# A nanobody against a TrmB domain from Rhizobacter

A lone tyrosine on a loop stood out in an otherwise helical site on the TrmB N-terminal domain-containing protein of Rhizobacter sp. Root404, the target of this nanobody. Nothing here was measured: the structures and binding effects were all computed.

Target sequence, possibly one domain of the protein: MAALPMHEPLSDDLRRFILTSVPSVPYLEAILQFHAPPRAPRSAASLAAVLYIGESAAQALITALAVAGIVRKLPHDAEDRHEYAPADPAMAAMIDRLVRAYTSDLVGVTRLIHDATQRSAQRFSDAFKFGKGS

Starting nanobody: QVQLAETGGGLVQPGGARTLSCAASESITKFSAMGWYRQAPGKPRELVAEIFRAGITKYGDSLKGRFTISRDNAANTVNLQMNNLAPEDTALYYCNARDIEGGEEYQYWGQGTQVTVSS

Backbone model:
Amino acid sequence: MAALPMHEPLSDDLRRFILTSVPSVPYLEAILQFHAPPRAPRSAASLAAVLYIGESAAQALITALAVAGIVRKLPHDAEDRHEYAPADPAMAAMIDRLVRAYTSDLVGVTRLIHDATQRSAQRFSDAFKFGKGS
Amino acid sequence: QVQLAETGGGLVQPGGARTLSCAASESITKFSAMGWYRQAPGKPRELVAEIFRAGITKYGDSLKGRFTISRDNAANTVNLQMNNLAPEDTALYYCNARDIEGGEEYQYWGQGTQVTVSS
Repeated sequence: MAALPMHEPLSDDLRRFILTSVPSVPYLEAILQFHAPPRAPRSAASLAAVLYIGESAAQALITALAVAGIVRKLPHDAEDRHEYAPADPAMAAMIDRLVRAYTSDLVGVTRLIHDATQRSAQRFSDAFKFGKGS
Repeated sequence: QVQLAETGGGLVQPGGARTLSCAASESITKFSAMGWYRQAPGKPRELVAEIFRAGITKYGDSLKGRFTISRDNAANTVNLQMNNLAPEDTALYYCNARDIEGGEEYQYWGQGTQVTVSS
């Protein structure tokens, strides 16, 4: 990480990953929680507490992360906890890069997620207007 | 308006330890990151430590291992434990909070607390 300029541009493949695969800031923050050493298992309740969100929202994030192949449910666990378990080395490497990019360029990564969310919301709004108005 | 208030500064002997505390006027859970910066006379302000909302931490070069940042949600404070202090650590230490809303970053700063390391 060079001191000047303060931030290197995000690589094309990391940008694409964020735009296509990181739908919200809470989703990113959940990844950070599972990725953080010591890679402790987490329940919906513990994730909700740390991220200051409702438990049902935390469960939705965990489910989405499991479907995406980033976390895995612990077998035979009374608390229904999940742990960081990227499905393959390419995912593991991409998540490592995402975490480094976030900690070095909080604003740039967050803006990219925000811009992608706005584009999705605008496309939904446009489709609704056409469907409703026609 | 967000207000940040630092405490815990003062005079300390070389090799000593000190804990700085930053209290916020709003819940610390609203901010994307909170941290500590320092500025010695004639030098630019530099990062000491930062804790992100999701709990991961970042430290200025060569400070990891001696300094530890932590968050106490119940007390609504962010704390900096400084160990093995040296004269080079003498500086005005500022609490900082970063909030990102609508893709725009807002930063808030405390007034600073002086740490002076001298024999």

Residues are numbered sequentially along each chain, not by an antibody scheme. The loop tyrosine, target Tyr52, met binder Thr29 in CDR1, the first binding loop. CDR2 lay across target Glu29, Leu32, Gln33, Tyr102, Thr103 and Leu106, while CDR3 covered the helix from Leu106 to Arg111. Every mutation was made in the binder, and each mutant was compared with its parent, the best design up to that point.

## 1. Phenylalanine 52 to leucine

With phenylalanine 52 changed to leucine, predicted engagement of the target waned. In the parent, this CDR2 ring had rested against target Tyr102, Thr103 and Leu106. The mutant could not be placed reliably, so the loss of a broad, flat packing surface was only a possible explanation. The parent was kept.

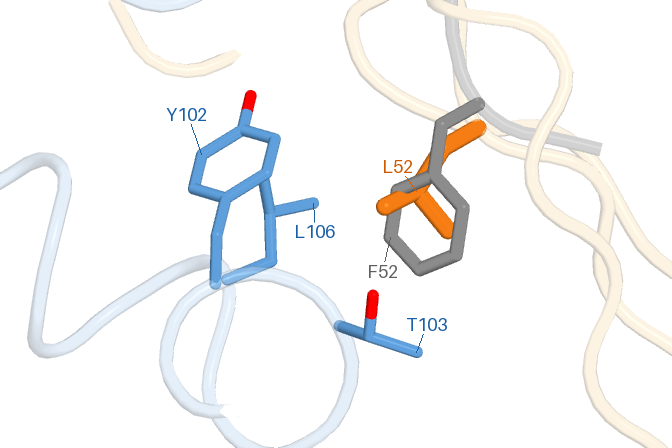
Phenylalanine 52 to leucine, with the old side chain gray, the new one orange, and target Tyr102, Thr103 and Leu106 blue. Throughout, dashed lines are the polar contacts of just the one model drawn; a bond that most other predictions lack is treated as absent in the text.

## 2. Arginine 98 to valine, glycine 102 to tyrosine

The model suggested that arginine 98 to valine with glycine 102 to tyrosine, both in CDR3, lowered affinity. Val98 still touched target Leu106, but the new tyrosine found no stable partner where glycine had grazed target His114. Binder Ile100 lost target Leu106 and Val107, and the backbone hydrogen bond from binder Gly103 to target Arg111 disappeared. The loop had apparently shifted, through either mutation or both, and neither was retained.

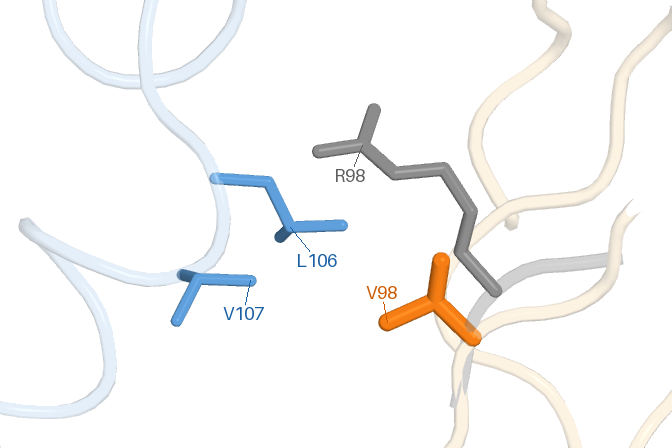
Arginine 98 to valine, shown with target Leu106 and Val107.

## 3. Isoleucine 100 to valine

The binder carrying isoleucine 100 to valine was predicted to outbind its parent. Both side chains lay against target Leu106, Val107 and Thr110, so the contacts did not explain the gain. Valine, one carbon smaller but still branched and nonpolar, may have fitted the helix face more comfortably. This mutant became the parent.

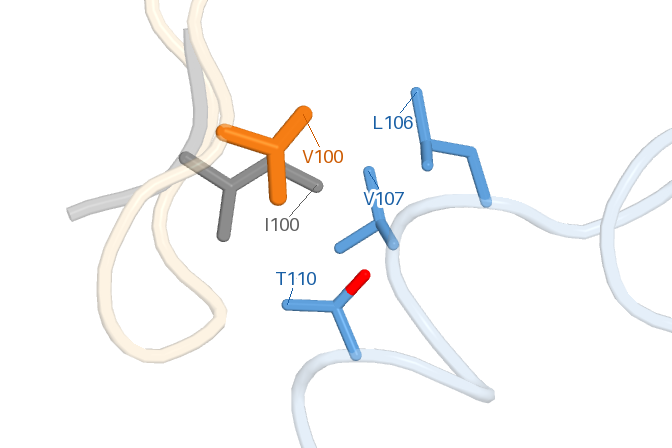
Isoleucine 100 to valine beside target Leu106, Val107 and Thr110.

## 4. Threonine 29 to asparagine, phenylalanine 52 to leucine

When threonine 29 to asparagine and phenylalanine 52 to leucine were introduced together, the computed verdict was little change in binding. Asn29 stayed against target Tyr52, and binder Ser27 joined it there. Leu52 held target Tyr102 but no longer reached Thr103 or Leu106. A gain in CDR1 may have offset a loss in CDR2. The parent remained in place.

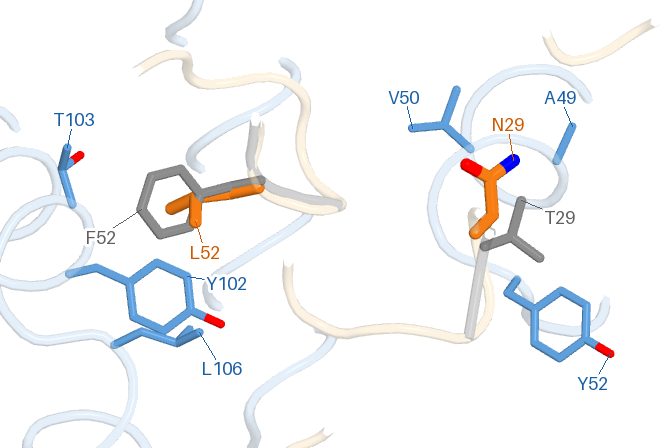
Threonine 29 to asparagine and phenylalanine 52 to leucine, with target Ala49, Val50, Tyr52, Tyr102, Thr103 and Leu106.

## 5. Isoleucine 56 to threonine

Isoleucine 56 to threonine amounted to a roughly neutral change in predicted binding. Isoleucine had bridged target Leu32 and Thr103, whereas the smaller, polar threonine touched only Thr103. The nonpolar contact with Leu32 therefore seemed dispensable in this setting. The mutation was not adopted.

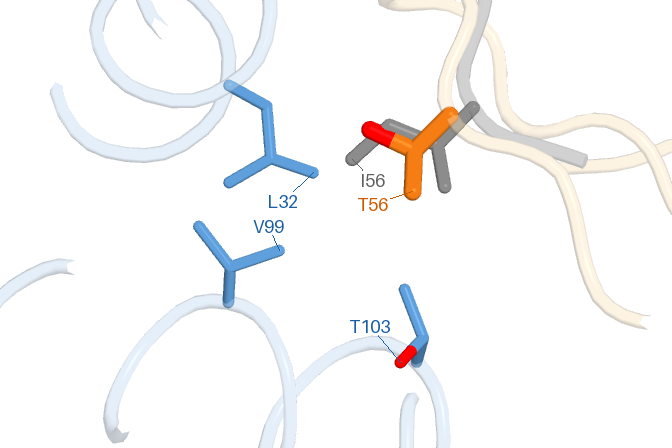
Isoleucine 56 to threonine near target Leu32, Val99 and Thr103.

## 6. Arginine 53 to leucine, glutamate 105 to isoleucine

Set against the parent, the mutant combining arginine 53 to leucine and glutamate 105 to isoleucine was a far weaker predicted binder, with no dependable model of its complex. Arg53 had formed a salt bridge with target Glu29, and Glu105 had leaned on target Val107. Leucine cannot pair with a carboxylate, making the lost bridge a plausible but unproven cause. Both mutations were dropped.

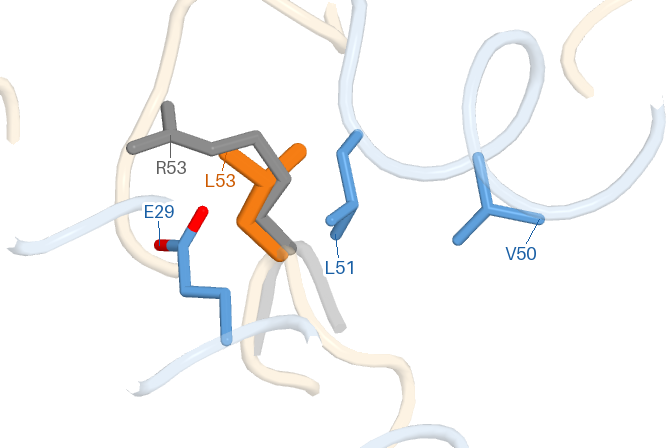
Arginine 53 to leucine, laid onto the parent's pose, with target Glu29, Val50 and Leu51.

## 7. Phenylalanine 52 to isoleucine, alanine 54 to phenylalanine

After phenylalanine 52 to isoleucine and alanine 54 to phenylalanine, modelled engagement fell sharply and the binder's position became uncertain. Ala54 had sat against target Glu29 and Leu32, its backbone hydrogen-bonded to target Gln33. Such a close approach may leave no room for a ring, though the simultaneous loss of Phe52 could also have mattered. The parent stood.

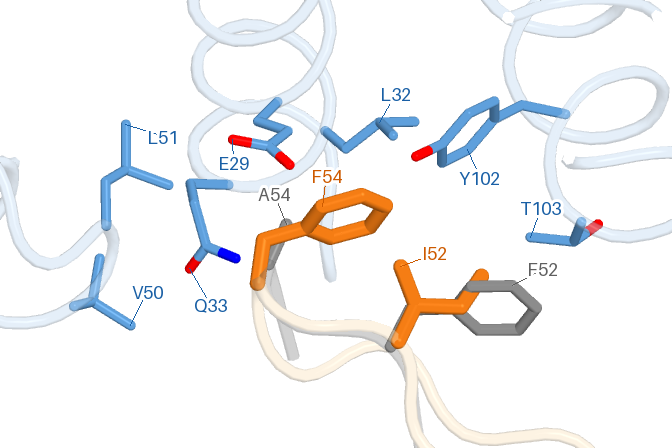
Phenylalanine 52 to isoleucine and alanine 54 to phenylalanine, with target Glu29, Leu32, Gln33, Tyr102 and Thr103.

## 8. Alanine 54 to tyrosine, glycine 102 to serine

The calculations put affinity far lower after alanine 54 to tyrosine and glycine 102 to serine. No convincing complex emerged. Crowding near target Glu29, Leu32 and Gln33 was again possible, but serine would also have restricted the CDR3 backbone near target His114. The two effects could not be separated, and the mutant was set aside.

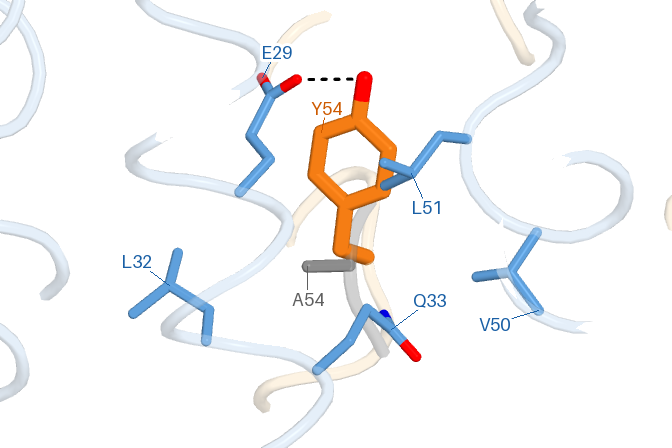
Alanine 54 to tyrosine among target Glu29, Leu32, Gln33, Val50 and Leu51.

## 9. Phenylalanine 52 to leucine

The binder with phenylalanine 52 to leucine, now made alone in the Val100 parent, was predicted to fall far short of that parent. Its placement was unresolved, as in mutant 1. The ring's coverage of target Tyr102, Thr103 and Leu106 seemed hard to give up without help elsewhere, which Asn29 had apparently supplied in mutant 4. Phe52 stayed.

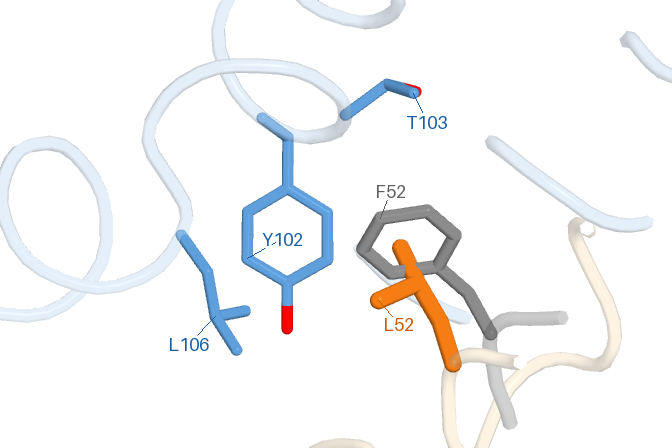
Phenylalanine 52 to leucine in the Val100 parent, with target Tyr102, Thr103 and Leu106.

## 10. Phenylalanine 52 to tyrosine

For phenylalanine 52 to tyrosine, the predicted verdict was essentially no change. Tyrosine preserved the packing against target Tyr102, Thr103 and Leu106 and added a hydrogen bond to the Thr103 backbone. That bond may merely have repaid the cost of taking a hydroxyl out of water. The parent was retained.

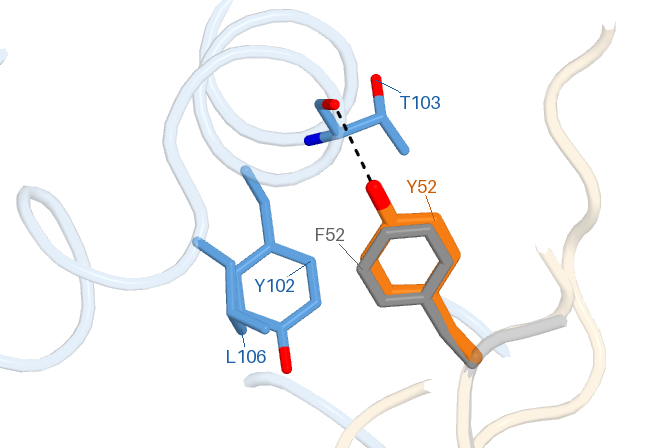
Phenylalanine 52 to tyrosine against target Tyr102, Thr103 and Leu106.

## 11. Threonine 29 to asparagine

Threonine 29 to asparagine, on its own, was a predicted improvement. Threonine had touched only target Tyr52. Asparagine kept that contact, added target Val50 and made a hydrogen bond to the backbone of target Ala49, while binder Ser27 also settled against Tyr52. The amide, reaching farther than threonine's hydroxyl, probably suited the accessible backbone there. This mutant became the parent.

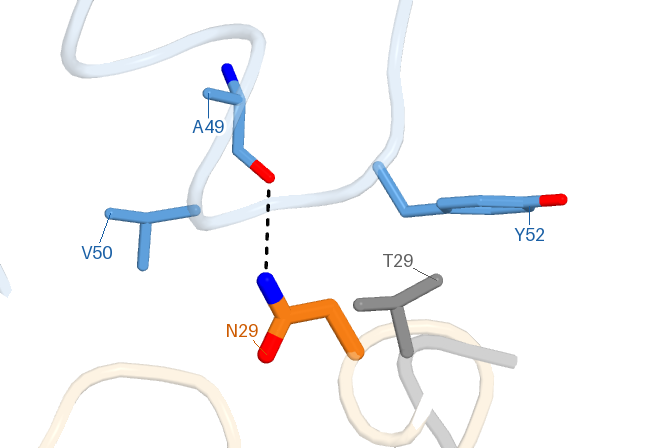
Threonine 29 to asparagine beside target Ala49, Val50 and Tyr52.

## 12. Alanine 54 to valine, glutamate 105 to tyrosine

The mutant with alanine 54 to valine and glutamate 105 to tyrosine was computed to bind much more weakly than its parent. Val54 still touched target Glu29, Leu32 and Gln33 but lost the backbone hydrogen bond to Gln33; Tyr105 stayed on target Val107. Binder Ile56 left target Leu32, Val100 left Leu106, and Gly103 lost its bond to Arg111. Added bulk at either position may have displaced the loops. Neither mutation was kept.

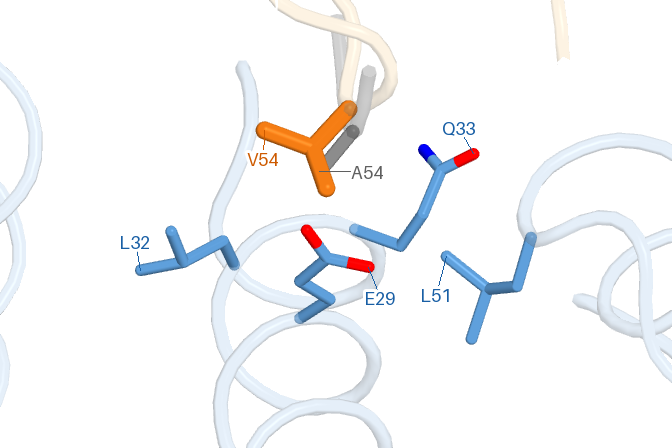
Alanine 54 to valine with target Glu29, Leu32, Gln33 and Leu51.

## 13. Glycine 102 to valine

With glycine 102 changed to valine, predicted engagement dropped steeply. Valine packed against target His114, which glycine had only brushed, so the contacts offered no explanation. Glycine can adopt backbone angles that strain other residues, and CDR3 may have needed that freedom, consistent with the tyrosine and serine mutants. Glycine remained.

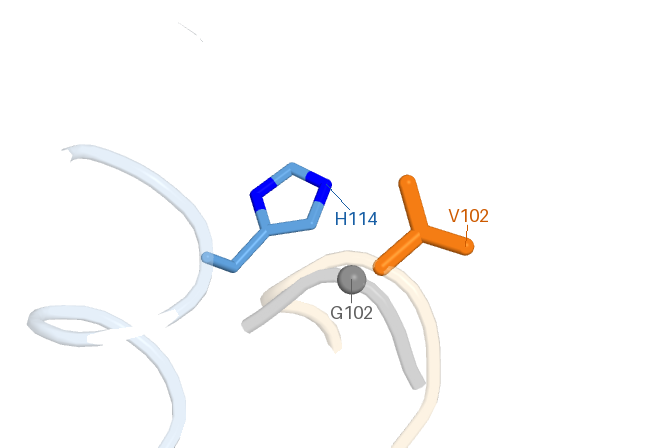
Glycine 102 to valine next to target His114.

## 14. Glycine 103 to glutamate

The model indicated that glycine 103 to glutamate left affinity lower than before. The backbone hydrogen bond to target Arg111 survived and the new side chain lay against that arginine, but no salt bridge appeared despite the opposite charges. Lost backbone freedom may have outweighed the extra contact. The mutation was discarded.

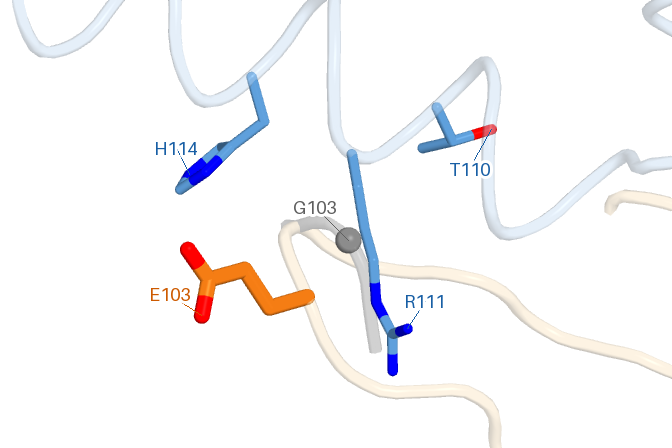
Glycine 103 to glutamate near target Thr110, Arg111 and His114.

## 15. Asparagine 29 to phenylalanine

The binder with asparagine 29 to phenylalanine was expected to underperform its parent by a wide margin, and its docking was unreliable. Phenylalanine could not reproduce the hydrogen bond to the backbone of target Ala49, and it may have been too large to sit beside target Val50 and Tyr52. Asn29 was preserved.

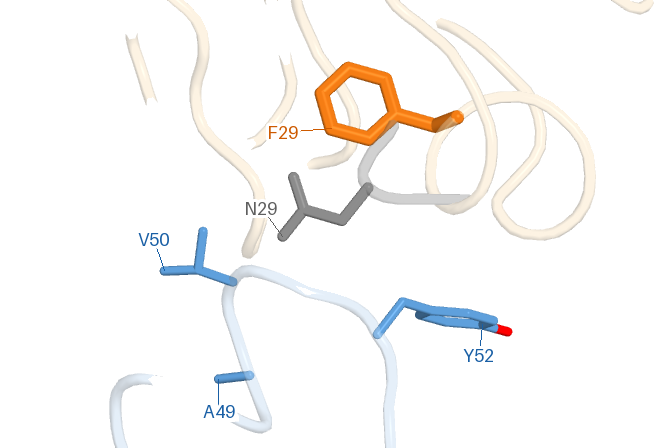
Asparagine 29 to phenylalanine, laid onto the parent's pose, with target Ala49, Val50 and Tyr52.

## 16. Arginine 53 to tyrosine, glycine 103 to glutamine

Introducing arginine 53 to tyrosine with glycine 103 to glutamine severely impaired predicted binding, leaving no trustworthy pose. Arg53 had paired with target Glu29 and rested on target Leu51, and tyrosine lacked its charge. However, replacing Gly103 near target Arg111 had already been unfavorable in mutant 14, so either mutation could have contributed. The parent was unchanged.

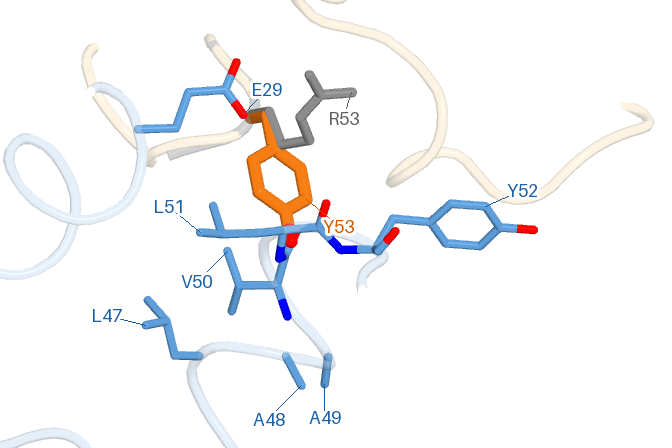
Arginine 53 to tyrosine, laid onto the parent's pose, with target Glu29 and the stretch from Leu47 to Tyr52.

## 17. Phenylalanine 52 to leucine, isoleucine 56 to threonine

Phenylalanine 52 to leucine with isoleucine 56 to threonine came out as a predicted improvement. Leu52 retained target Tyr102 but gave up Thr103 and Leu106. Thr56 kept isoleucine's contacts with target Leu32 and Thr103 and added a hydrogen bond to Thr103, while binder Lys58 lost its bond to that residue's backbone.

The smaller leucine may have let threonine settle into a bonding position it had not reached in mutant 5. Neither mutation was tested alone in this Asn29 parent, so the gain could be assigned only to the pair. Both were carried forward.

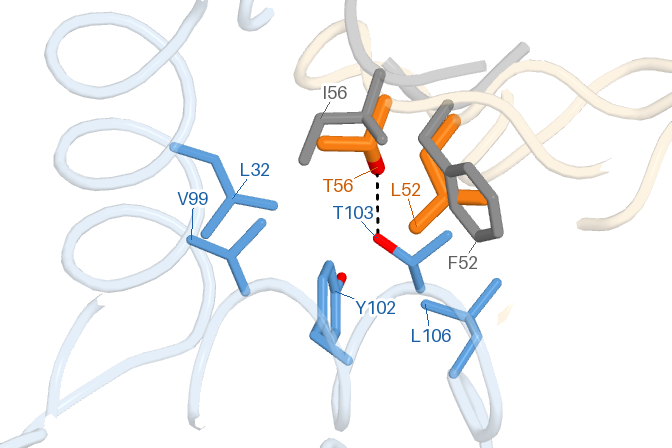
Phenylalanine 52 to leucine and isoleucine 56 to threonine, with target Leu32, Val99, Tyr102, Thr103 and Leu106.

## The final design and the target's preferences

Mutant 17 was the best design overall, with Asn29, Leu52, Thr56 and Val100 in place of the starting residues. Its predicted binding was far better than at the start, and its interface was modelled with confidence.

Final nanobody: QVQLAETGGGLVQPGGARTLSCAASESINKFSAMGWYRQAPGKPRELVAEILRAGTTKYGDSLKGRFTISRDNAANTVNLQMNNLAPEDTALYYCNARDVEGGEEYQYWGQGTQVTVSS

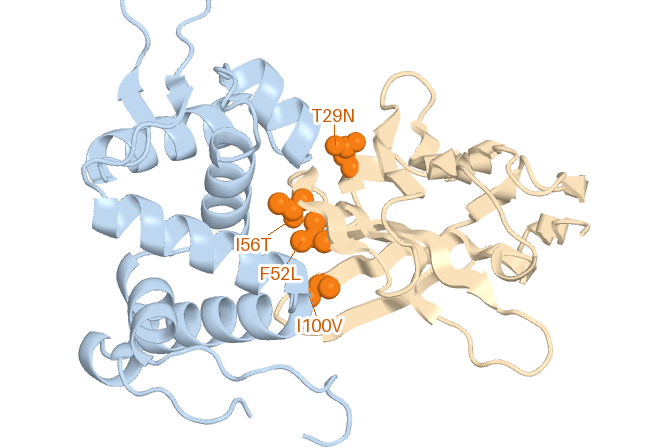
The final complex, with the target pale blue, the binder pale orange and the side chains that differ from the start as orange spheres.

In CDR1, the predictions favored a compact amide at binder position 29, hydrogen-bonded to the target backbone (at Val50 in the final model), with binder Ser27 and Lys30 also against target Tyr52. In CDR3, they favored a small, branched nonpolar residue at 100 against target Leu106, Val107 and Thr110, and glycines at 102 and 103, the latter bonding through its backbone to target Arg111.

In CDR2, they favored leucine at 52 against target Tyr102 when accompanied by Asn29 and by Thr56 bonding to target Thr103. As lone choices at 52, phenylalanine or tyrosine fared better than leucine. They also supported keeping Arg53 opposite target Glu29 and a small Ala54 beside target Gln33, although those positions were changed only in double mutants.

The changes to avoid, on these predictions, were a bulky ring at 29, side chains at 102 or 103, leucine at 52 without its supporting mutations and, less certainly, added bulk at 54 or loss of the positive charge at 53.